# Notebook: a five-helix minibinder against a bacterial N-acetyltransferase

Target, bacterial N-acetyltransferase: MNSSINPRRLGELRLGDGFDFDPEAIVGYLSPRRNVSELLEIGEGARVRSGSVIYAGSKIGKGLETGHNVIIREENTIGDHFNLWNNSVIDYGCTIGHNVKIHCNIYIAQFTVIEDEVFMAPGVTVANDIHPGCPDSGDCMRGPVFKKGCRIGVNVTVVPYVTIGEGTLVGSGSVVTKDLPPGVLAYGNPARVHEDLKDLRCKQGRREAPYL

Starting binder, 93 residues: SAKQQKSLEEQLIRVGKKGSTKSKISLLRIVVQYAELSDKVLDLMRKMIKAILEDPKTSKRQKKQAFEVLEQLVQFFGGQSPKVVELYEKYKN

The two are predicted to dock like this:
């Protein structure tokens, strides 16, 4: 007998076929929050790597693929073909669409909305810090909205309440503090719109679809 | 709870009939972590582990992985299931 790990209180599981779980993956961890469903649903073909924890209380579509040491908290609704790479965290209460790819070392704060086909490069942080001095602190808990197909560069910070428009590219190292329109290149601290993505294709002349 | 145990039974039966050896081992790895398991769930796990260990087509690596779950099962539930202990004693060397 070489294991000393105590058994855990885990939830009800509803798993599709074809799953592949590493040793030490924890699937169905019960949330300490009150009034959270104890049911975890995961569609077919899930791959969960070692060191990862998936809380009960979420519904996840088919084709989930995780790296190592990821955390997916409770009360998340996640579509098909979600990729969550090493050391990334999805906090509770998020809505995530289909074909979303979240690279390494990313934090997604509570109540974030991520639409289909969004890509995030490593080190993206979604802040959940309500504006300092907000008198209605209980009502200020909202994450940003990432519209369909937007692409977020390395080490970008996104504050609560902003919307990043469909297909918009946010340059690496940016701090997004205001809404960004769809179809643009934005970067900087604070991030500003620099051009429409259609114009980027014309100026570069050679490669029109690196982000399409 | 009874709903949790029923969900585990359904998963173990389905994966036992249709699942790959990888999925069987995956399921065993997560179910052994439960603080409480019914006698029926324990019996289903034992049968699944036994089938893996007895199948000559199963690789040595996969048999080792199944045996590692069996060790945990004995540690946490050996007092509840003498049949699990008996399977362990048969294969511990």
């Amino acid at each position: 007998m070489n294991s000393s790990i105590n058994p855990r209180r885990l939830g009800e599981l509803r798993l599709g076929d074809g799953f592949d779980f590493d040793p030490e993956a924890i699937v169905g961890y019960l949330s300490p929050r009150r009034n959270v469903s104890e049911l975890l649903e995961i569609g077919e073909g899930a791959r969960v790597r070692s060191g990862s924890v998936i809380y009960a209380g979420s519904k996840i579509g088919k084709g989930l693929e995780t790296g190592h040491n990821v955390i997916i908290r409770e009360e998340n609704t996640i579509g098909d073909h979600f990729n969550l790479w090493n050391n990334s965290v999805i906090d509770y209460g998020c809505t995530i669409g289909h074909n979303v790819k979240i690279h390494c070392n990313i934090y997604i704060a509570q109540f974030t909305v991520i639409e289909d086909e969004v890509f995030m490069a490593p080190g993206v942080t979604v802040a959940n810090d309500i504006h300092p001095g907000c008198p209605d602190s209980g009502d200020c808990m909202r994450g940003p909205v990432f519209k369909k197909g937007c692409r977020i560069g390395v080490n970008v910070t996104v504050v609560p309440y902003v919307t990043i428009g469909e297909g918009t590219l946010v340059g690496s190292g940016s701090v997004v503090t205001k809404d960004l329109p769809p179809g643009v290149l934005a970067y900087g601290n604070p991030a500003r719109v620099h051009e429409d993505l259609k114009d980027l294709r014309c100026k570069q002349g050679r490669r029109e679809a690196p982000y399409l | 709870s009874a709903k949790q145990q029923k969900s585990l039974e359904e998963q173990l039966i389905r994966v036992g009939k249709k699942g790959s050896t990888k999925s069987k081992i995956s399921l065993l790895r997560i179910v052994v972590q439960y603080a409480e398991l019914s006698d029926k769930v324990l019996d289903l796990m034992r049968k699944m582990i036994k089938a893996i260990l007895e199948d000559p087509k199963t690789s040595k690596r996969q048999k080792k992985q199944a045996f590692e779950v069996l060790e945990q099962l004995v540690q946490f539930f050996g007092g509840q299931s003498p049949k699990v202990v008996e399977l362990y004693e048969k294969y511990k060397n």

## The site

The target is an enzyme of the family that transfers acetyl groups from acetyl-CoA. The binder was modelled against its N-terminal segment, from Met1 to about Val27, where loops flank a short strand, Glu12 to Leu15. Every structure and every outcome below was computed; nothing was tested at the bench.

In the starting model, binder helix 1 ran along the strand. Its Gln4 side chain hydrogen-bonded to the backbone of target Leu10, and its Arg14 formed a salt bridge with target Asp17. Helix 2 covered target Phe19 to Val27 through binder Ser23, Ser26, Leu27, Arg29 and Ile30. At the end of that helix and in the loop after it, binder Gln33 and Ala35 paired backbone to backbone with target Arg8, while the Tyr34 side chain reached the backbone of target Gly11. Helix 4 added Phe76, against target Ile5 and Pro7.

Each candidate was built on the baseline, the best design so far, and replaced it only if predicted to be better.

## Tyr23, Leu33 and Ile88

Serine 23 to tyrosine, glutamine 33 to leucine and tyrosine 88 to isoleucine on the target: probable impairment, and a large one. The baseline was kept. Binder Ser23 had bonded through its side chain to the backbone of target Phe19, and Gln33 had reached the backbone of target Ala25; Tyr88, in helix 5, had no steady contact. None of the three new residues was placed with confidence. Tyrosine's bulk beside Phe19 may have been a problem, but the replacements were not separated.

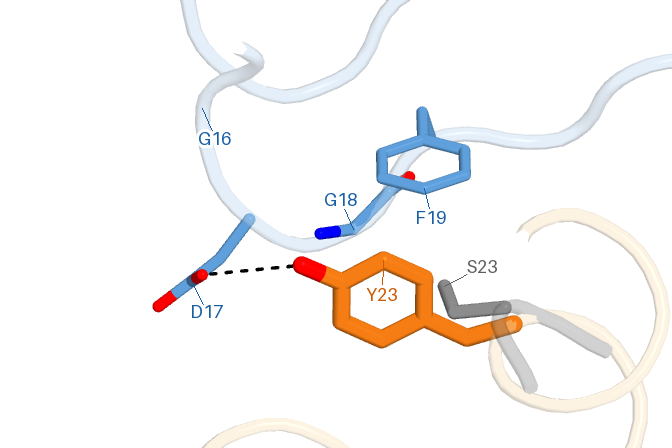
Serine 23 to tyrosine near target Gly16, Asp17, Gly18 and Phe19, with the old side chain in gray, the new one in orange and the target's residues in blue. The close-ups each come from a single predicted structure, whose polar contacts are dashed; the text follows the consensus of the predictions, so the two can differ.

## Phe72, Pro75 and Trp76

Predicted affinity class for glutamine 72 to phenylalanine, glutamine 75 to proline and phenylalanine 76 to tryptophan: compromised. The baseline stayed. On binder helix 4, Phe72 gained packing on target Ile5, and Trp76 kept target Pro7 but lost Ile5. Pro75 touched target Met1 and gave up the glutamine's side-chain bond to the backbone of Ser3. Proline has no polar side chain to replace that bond, which may have contributed; the trial could not say how much.

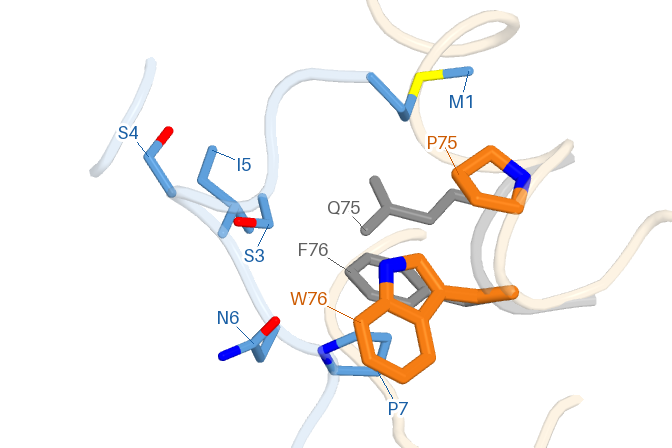
Phenylalanine 76 to tryptophan and glutamine 75 to proline near target Met1, Ser3, Ser4, Ile5, Asn6 and Pro7.

## Arg26

Predicted binding change for serine 26 to arginine: a large decrease. The baseline was unchanged. Binder Ser26, in helix 2, had nestled against target Phe19, Asp20 and Phe21, with its side chain bonded to the backbone of Phe21. The arginine could not be placed with confidence. This was a single replacement, so the predicted loss belongs to it. Arginine is far larger than serine, and the likeliest reading is that it did not fit.

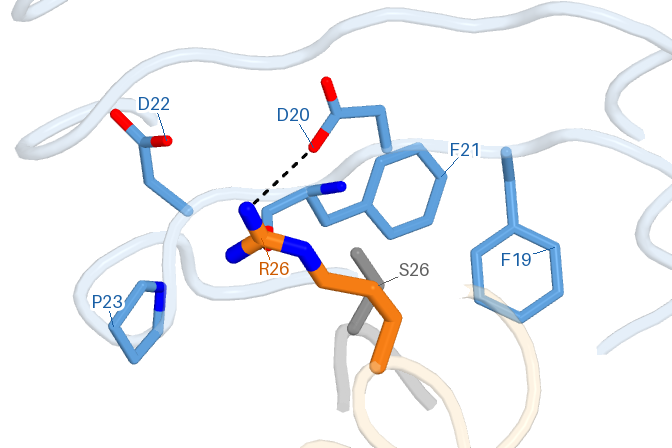
Serine 26 to arginine near target Phe19, Asp20, Phe21, Asp22 and Pro23.

## Glu35

Alanine 35 to glutamate on the target: probable improvement. Glu35 was carried forward into a new baseline. In the loop after binder helix 2, the backbone pairing with target Arg8 survived. The side chain now lay against Arg8, where alanine had touched Pro7. Opposite charges may have helped, although no salt bridge was modelled. Nearby, binder Gln33 gained packing on target Ile5, and Gln4 lost its contact with Gly11.

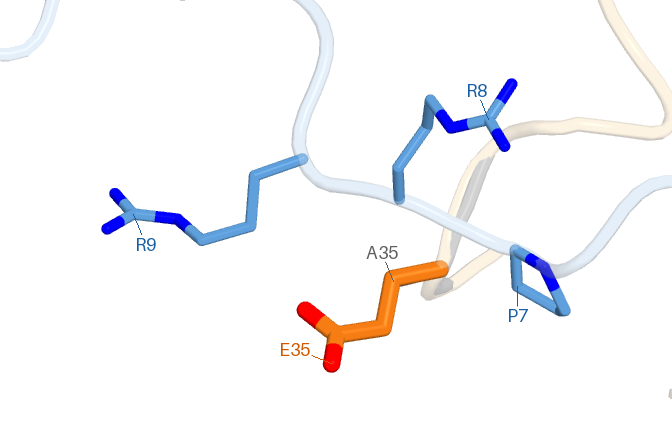
Alanine 35 to glutamate near target Pro7, Arg8 and Arg9.

## Pro11, Lys34 and Val76

Predicted affinity class for glutamine 11 to proline, tyrosine 34 to lysine and phenylalanine 76 to valine: compromised, by a large margin. The baseline was kept. Pro11 lost even the slight contact glutamine had made with the target strand. Lys34 still packed on target Leu10 and bonded to its backbone, but the tyrosine's bond to the backbone of Gly11 was gone. Val76 kept Ile5 and lost Pro7. Proline commonly disrupts helices, and residue 11 sits in helix 1, so it is one suspect among three.

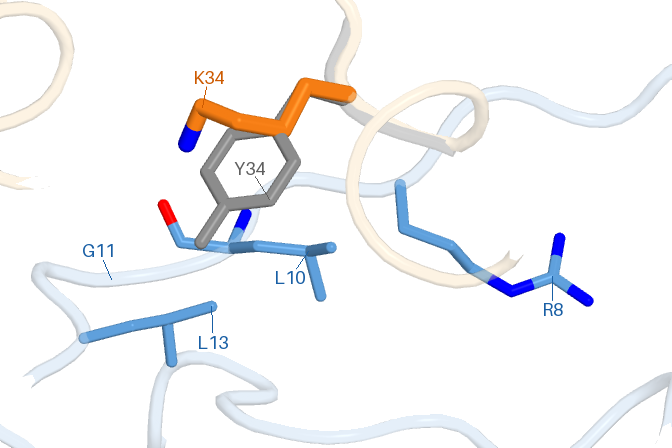
Tyrosine 34 to lysine near target Arg8, Leu10, Gly11 and Leu13.

## His33, Tyr72 and Leu75

Predicted binding change for glutamine 33 to histidine, glutamine 72 to tyrosine and glutamine 75 to leucine: a large decrease. The baseline stayed. His33 kept its backbone pairing with target Arg8 but lost the glutamine's side-chain bonds to Arg8 and to the backbone of Ala25, along with its packing on Ile5. On helix 4, Tyr72 packed on target Ile5 and Leu75 on Met1. Elsewhere, binder Glu35 lost its backbone pairing with Arg8. The contacts do not show which replacement was responsible.

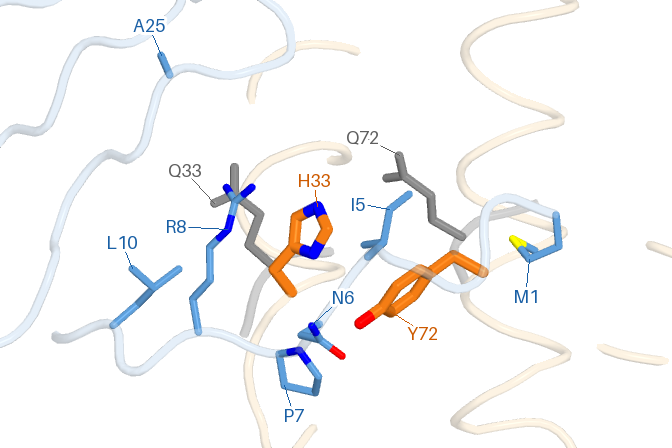
Glutamine 33 to histidine and glutamine 72 to tyrosine near target Met1, Ile5, Asn6, Pro7, Arg8, Leu10 and Ala25.

## Asn29

Arginine 29 to asparagine on the target: probable wash. The baseline was not replaced. In binder helix 2, the arginine's side chain had bonded to the backbone of target Phe21 and packed on Pro23. Asparagine kept only the Pro23 contact. Since this replacement came alone, the Phe21 bond seems to have been worth little in the prediction.

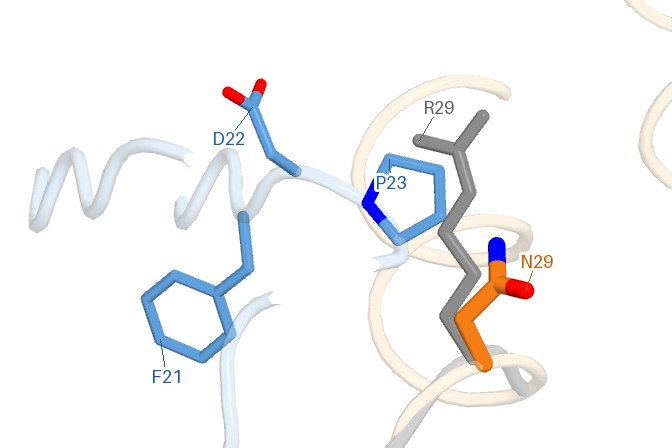
Arginine 29 to asparagine near target Phe21, Asp22 and Pro23.

## Tyr4, Ile14 and Tyr35

Predicted affinity class for glutamine 4 to tyrosine, arginine 14 to isoleucine and glutamate 35 to tyrosine: unaltered. The baseline stayed. Tyr4 swapped a side-chain bond to the backbone of target Leu10 for packing on Glu12. Ile14 lost both the salt bridge with target Asp17 and the bond to the backbone of Leu15. Tyr35 moved its packing from Arg8 to Pro7 and kept the backbone pairing. Aromatic packing by the tyrosines may have offset the lost polar contacts.

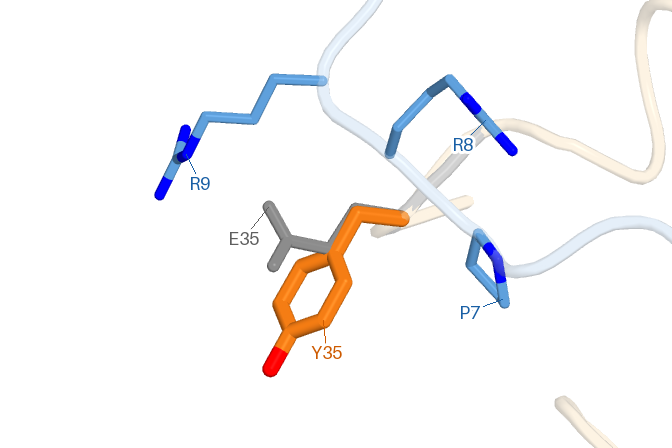
Glutamate 35 to tyrosine near target Pro7, Arg8 and Arg9.

## Ser14 and Ile33

Predicted binding change for arginine 14 to serine and glutamine 33 to isoleucine: none to speak of. The baseline was kept. Ser14 was too short to hold the salt bridge with target Asp17. Ile33 gave up the glutamine's side-chain bonds to Arg8 and the Ala25 backbone, but packed on target Ile5, Leu10 and Ile26 and kept its backbone pairing with Arg8. The added hydrophobic contact plausibly paid for the lost polar ones.

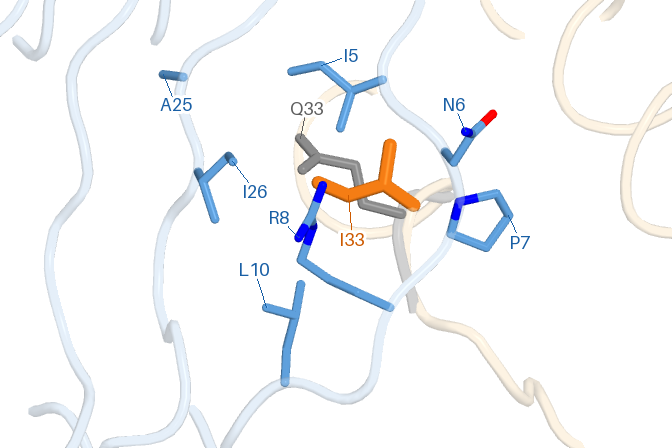
Glutamine 33 to isoleucine near target Ile5, Asn6, Pro7, Arg8, Leu10, Ala25 and Ile26.

## Leu14, Thr23 and Met34

Arginine 14 to leucine, serine 23 to threonine and tyrosine 34 to methionine on the target: probable impairment, again large. The baseline stayed. Leu14 lost steady contact with the target, while Thr23 reproduced serine's contacts with Phe19. Met34 still packed on target Leu10 but could not bond to the backbone of Gly11, having no hydroxyl. That loss is a plausible contributor, though Leu14 changed in the same candidate.

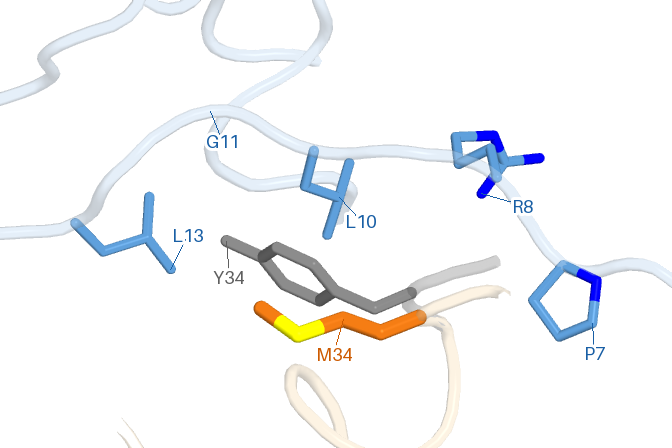
Tyrosine 34 to methionine near target Pro7, Arg8, Leu10, Gly11 and Leu13.

## Lys76

Predicted affinity class for phenylalanine 76 to lysine: unaltered. The baseline was not replaced. In binder helix 4, lysine kept packing on target Ile5 but lost Pro7, which binder Glu35 now touched instead. With only this residue replaced, the aromatic ring at 76 did not appear essential, perhaps because lysine's long carbon chain can also pack.

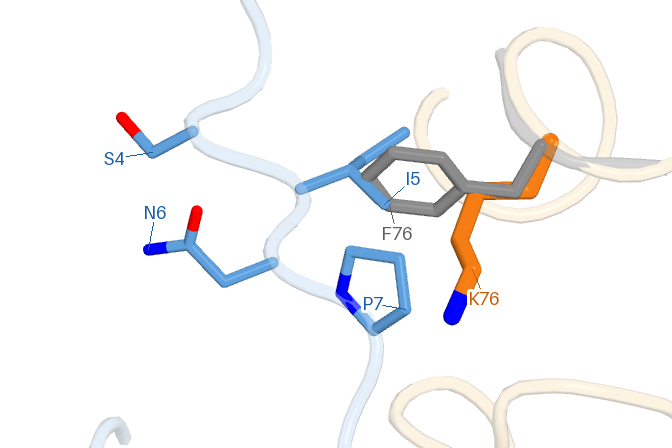
Phenylalanine 76 to lysine near target Ser4, Ile5, Asn6 and Pro7.

## Asn4 and Thr23

Predicted binding change for glutamine 4 to asparagine and serine 23 to threonine: an increase. Both replacements went into the new baseline. Asn4, in binder helix 1, kept the side-chain bond to the backbone of target Leu10 and added packing on Glu12. Thr23 held the same bond and packing at Phe19 as serine had. Binder Gln11 also gained a side-chain bond to the backbone of target Leu13. Both new residues preserved the polar character of the old ones, which may be why nothing was lost; their shares of the gain cannot be divided.

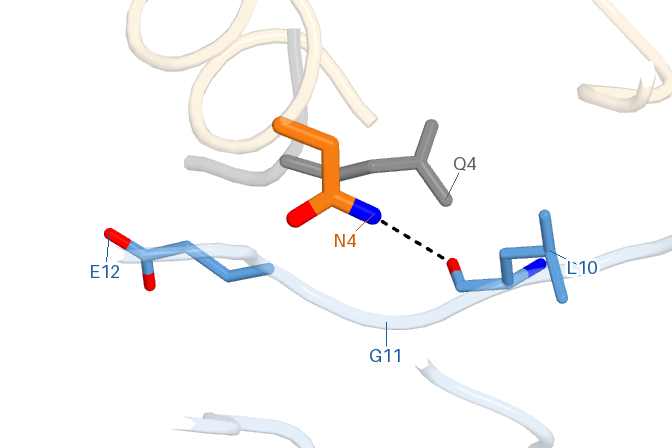
Glutamine 4 to asparagine near target Leu10, Gly11 and Glu12.

## Asn83

Lysine 83 to asparagine on the target: probable wash. The baseline stayed. This helix 5 residue had no steady contact with the target before or after, which fits the flat result.

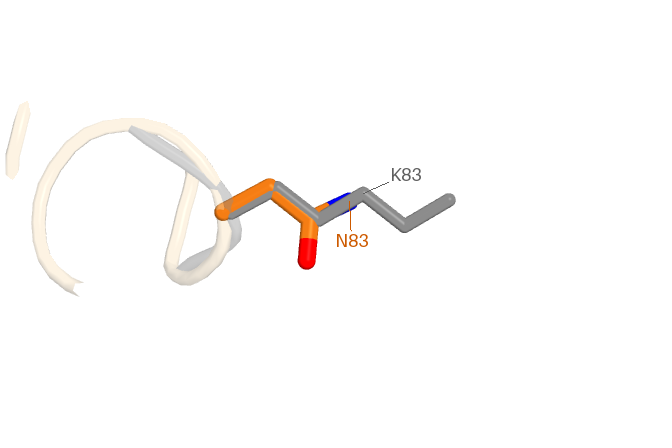
Lysine 83 to asparagine, with no target residue close enough to be drawn.

## Phe29, Val30 and Leu72

Predicted affinity class for arginine 29 to phenylalanine, isoleucine 30 to valine and glutamine 72 to leucine: improved. All three became part of the new baseline. Phe29 lost the arginine's bond to the backbone of target Phe21 but packed on Ile5 and Pro23. Val30 kept isoleucine's contacts with Phe21 and Val27. On helix 4, Leu72 exchanged Ser3 for Ile5. Extra hydrophobic cover around target Ile5 is the likely common thread, though no single replacement can be credited.

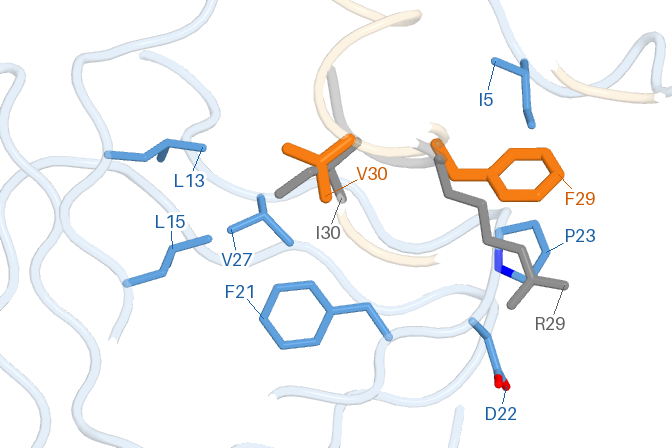
Isoleucine 30 to valine and arginine 29 to phenylalanine near target Ile5, Leu13, Leu15, Phe21, Asp22, Pro23 and Val27.

## Val27, His30 and Leu35

Predicted binding change for leucine 27 to valine, valine 30 to histidine and glutamate 35 to leucine: a large decrease. The baseline was kept. Val27 still packed on target Phe19, and Leu35 retained all of glutamate's contacts with Pro7, Arg8 and Arg9. His30, however, left Phe21 and Val27 for Leu13. A polar ring suits that hydrophobic patch poorly, making His30 the leading suspect, but not a proven one.

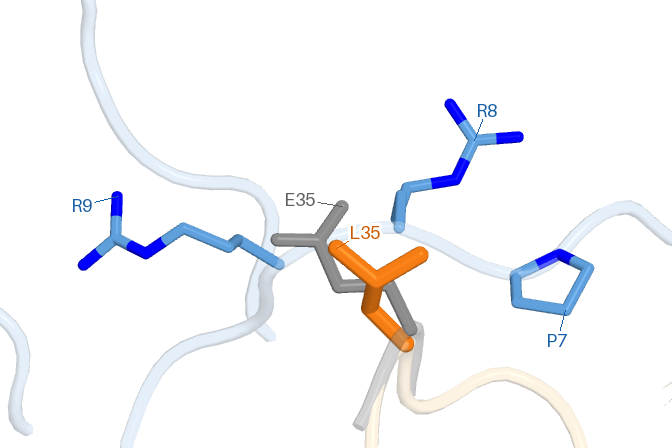
Glutamate 35 to leucine near target Pro7, Arg8 and Arg9.

## Tyr76

Phenylalanine 76 to tyrosine on the target: probable wash. The baseline stayed. Tyrosine kept the packing on target Pro7 and added a side-chain hydrogen bond to Asn6. That extra bond brought no predicted gain, and the contacts do not explain why.

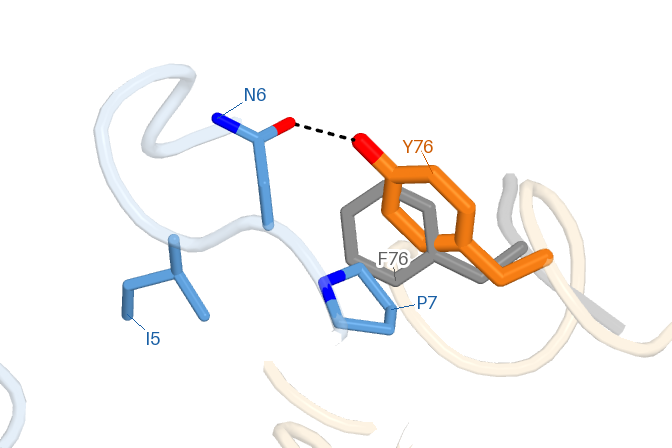
Phenylalanine 76 to tyrosine near target Ile5, Asn6 and Pro7.

## His3, Leu11 and Met76

Predicted affinity class for lysine 3 to histidine, glutamine 11 to leucine and phenylalanine 76 to methionine: unaltered. The baseline was not replaced. His3 made only the same slight contact with target Glu12. Leu11 replaced side-chain bonds to the backbones of Leu13 and Leu15 with packing on both residues, and Met76 still packed on Pro7. Hydrophobic contact from Leu11 may have balanced the bonds it gave up.

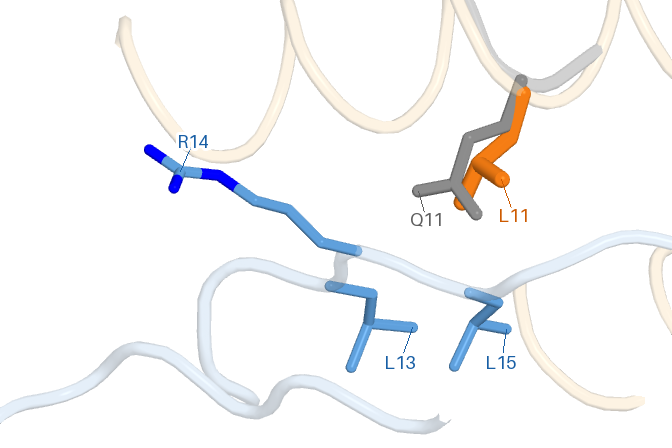
Glutamine 11 to leucine near target Leu13, Arg14 and Leu15.

## Phe11, Phe26 and Gln29

Predicted binding change for glutamine 11 to phenylalanine, serine 26 to phenylalanine and phenylalanine 29 to glutamine: a large decrease. The baseline stayed. None of the three could be placed with confidence, so the contacts of Gln11 with the strand, of Ser26 with Phe19 and Phe21, and of Phe29 with Ile5 and Pro23 were all in doubt. Phe26 is again much larger than serine, so crowding there is a reasonable suspicion.

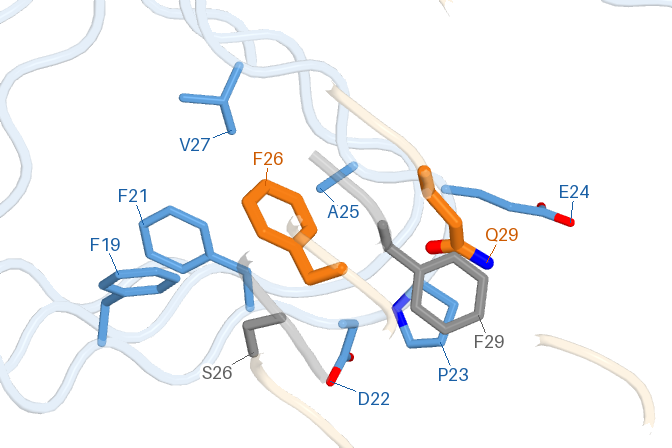
Serine 26 to phenylalanine and phenylalanine 29 to glutamine near target Phe19, Phe21, Asp22, Pro23, Glu24, Ala25 and Val27.

## The final design

The best design overall was the baseline set by Phe29, Val30 and Leu72, which also carried Glu35, Asn4 and Thr23. It was predicted to be a far better binder than the starting design, with a confidently modelled interface.

Final binder: SAKNQKSLEEQLIRVGKKGSTKTKISLLFVVVQYEELSDKVLDLMRKMIKAILEDPKTSKRQKKQAFEVLELLVQFFGGQSPKVVELYEKYKN

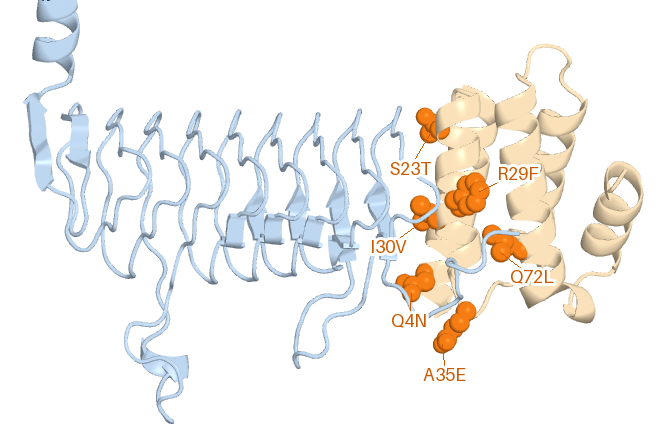
The whole final complex, with the target in pale blue, the binder in pale orange and the side chains that differ from the start as orange spheres.

## What this target wants from a binder

The predictions favor a small, polar residue at binder position 26, packed between target Phe19 and Phe21. Arginine there was costly on its own, and phenylalanine appeared in a failed group. Position 23 favors a compact hydroxyl residue, serine or threonine, bonded to the backbone of Phe19.

Around target Ile5, Phe21, Pro23 and Val27, hydrophobic side chains look best: phenylalanine at 29, valine or isoleucine at 30, leucine at 72. Histidine at 30 is best avoided, though it was tried only in company. Aromatic residues at 72 also reached Ile5, but in candidates that fared worse.

Tyrosine at 34 seems worth keeping for its packing on Leu10 and its bond to the backbone of Gly11; both candidates that replaced it fell sharply, each with other changes. At 35, glutamate gave a gain over alanine, while tyrosine was tolerated within a group, so negative charge is not a proven need. Backbone pairing with Arg8 recurred with every residue modelled at 33 or 35, except for Glu35's in the His33 candidate.

Along the strand, asparagine at 4 is favored, with the gain shared with Thr23. Glutamine or leucine suits 11, while proline and phenylalanine there are risky. The salt bridge from Arg14 to Asp17 looks dispensable, since isoleucine and serine at 14 cost nothing in their groups. Position 76 accepts phenylalanine, tyrosine or lysine about equally, and effort there, or at residue 83, is unlikely to repay much.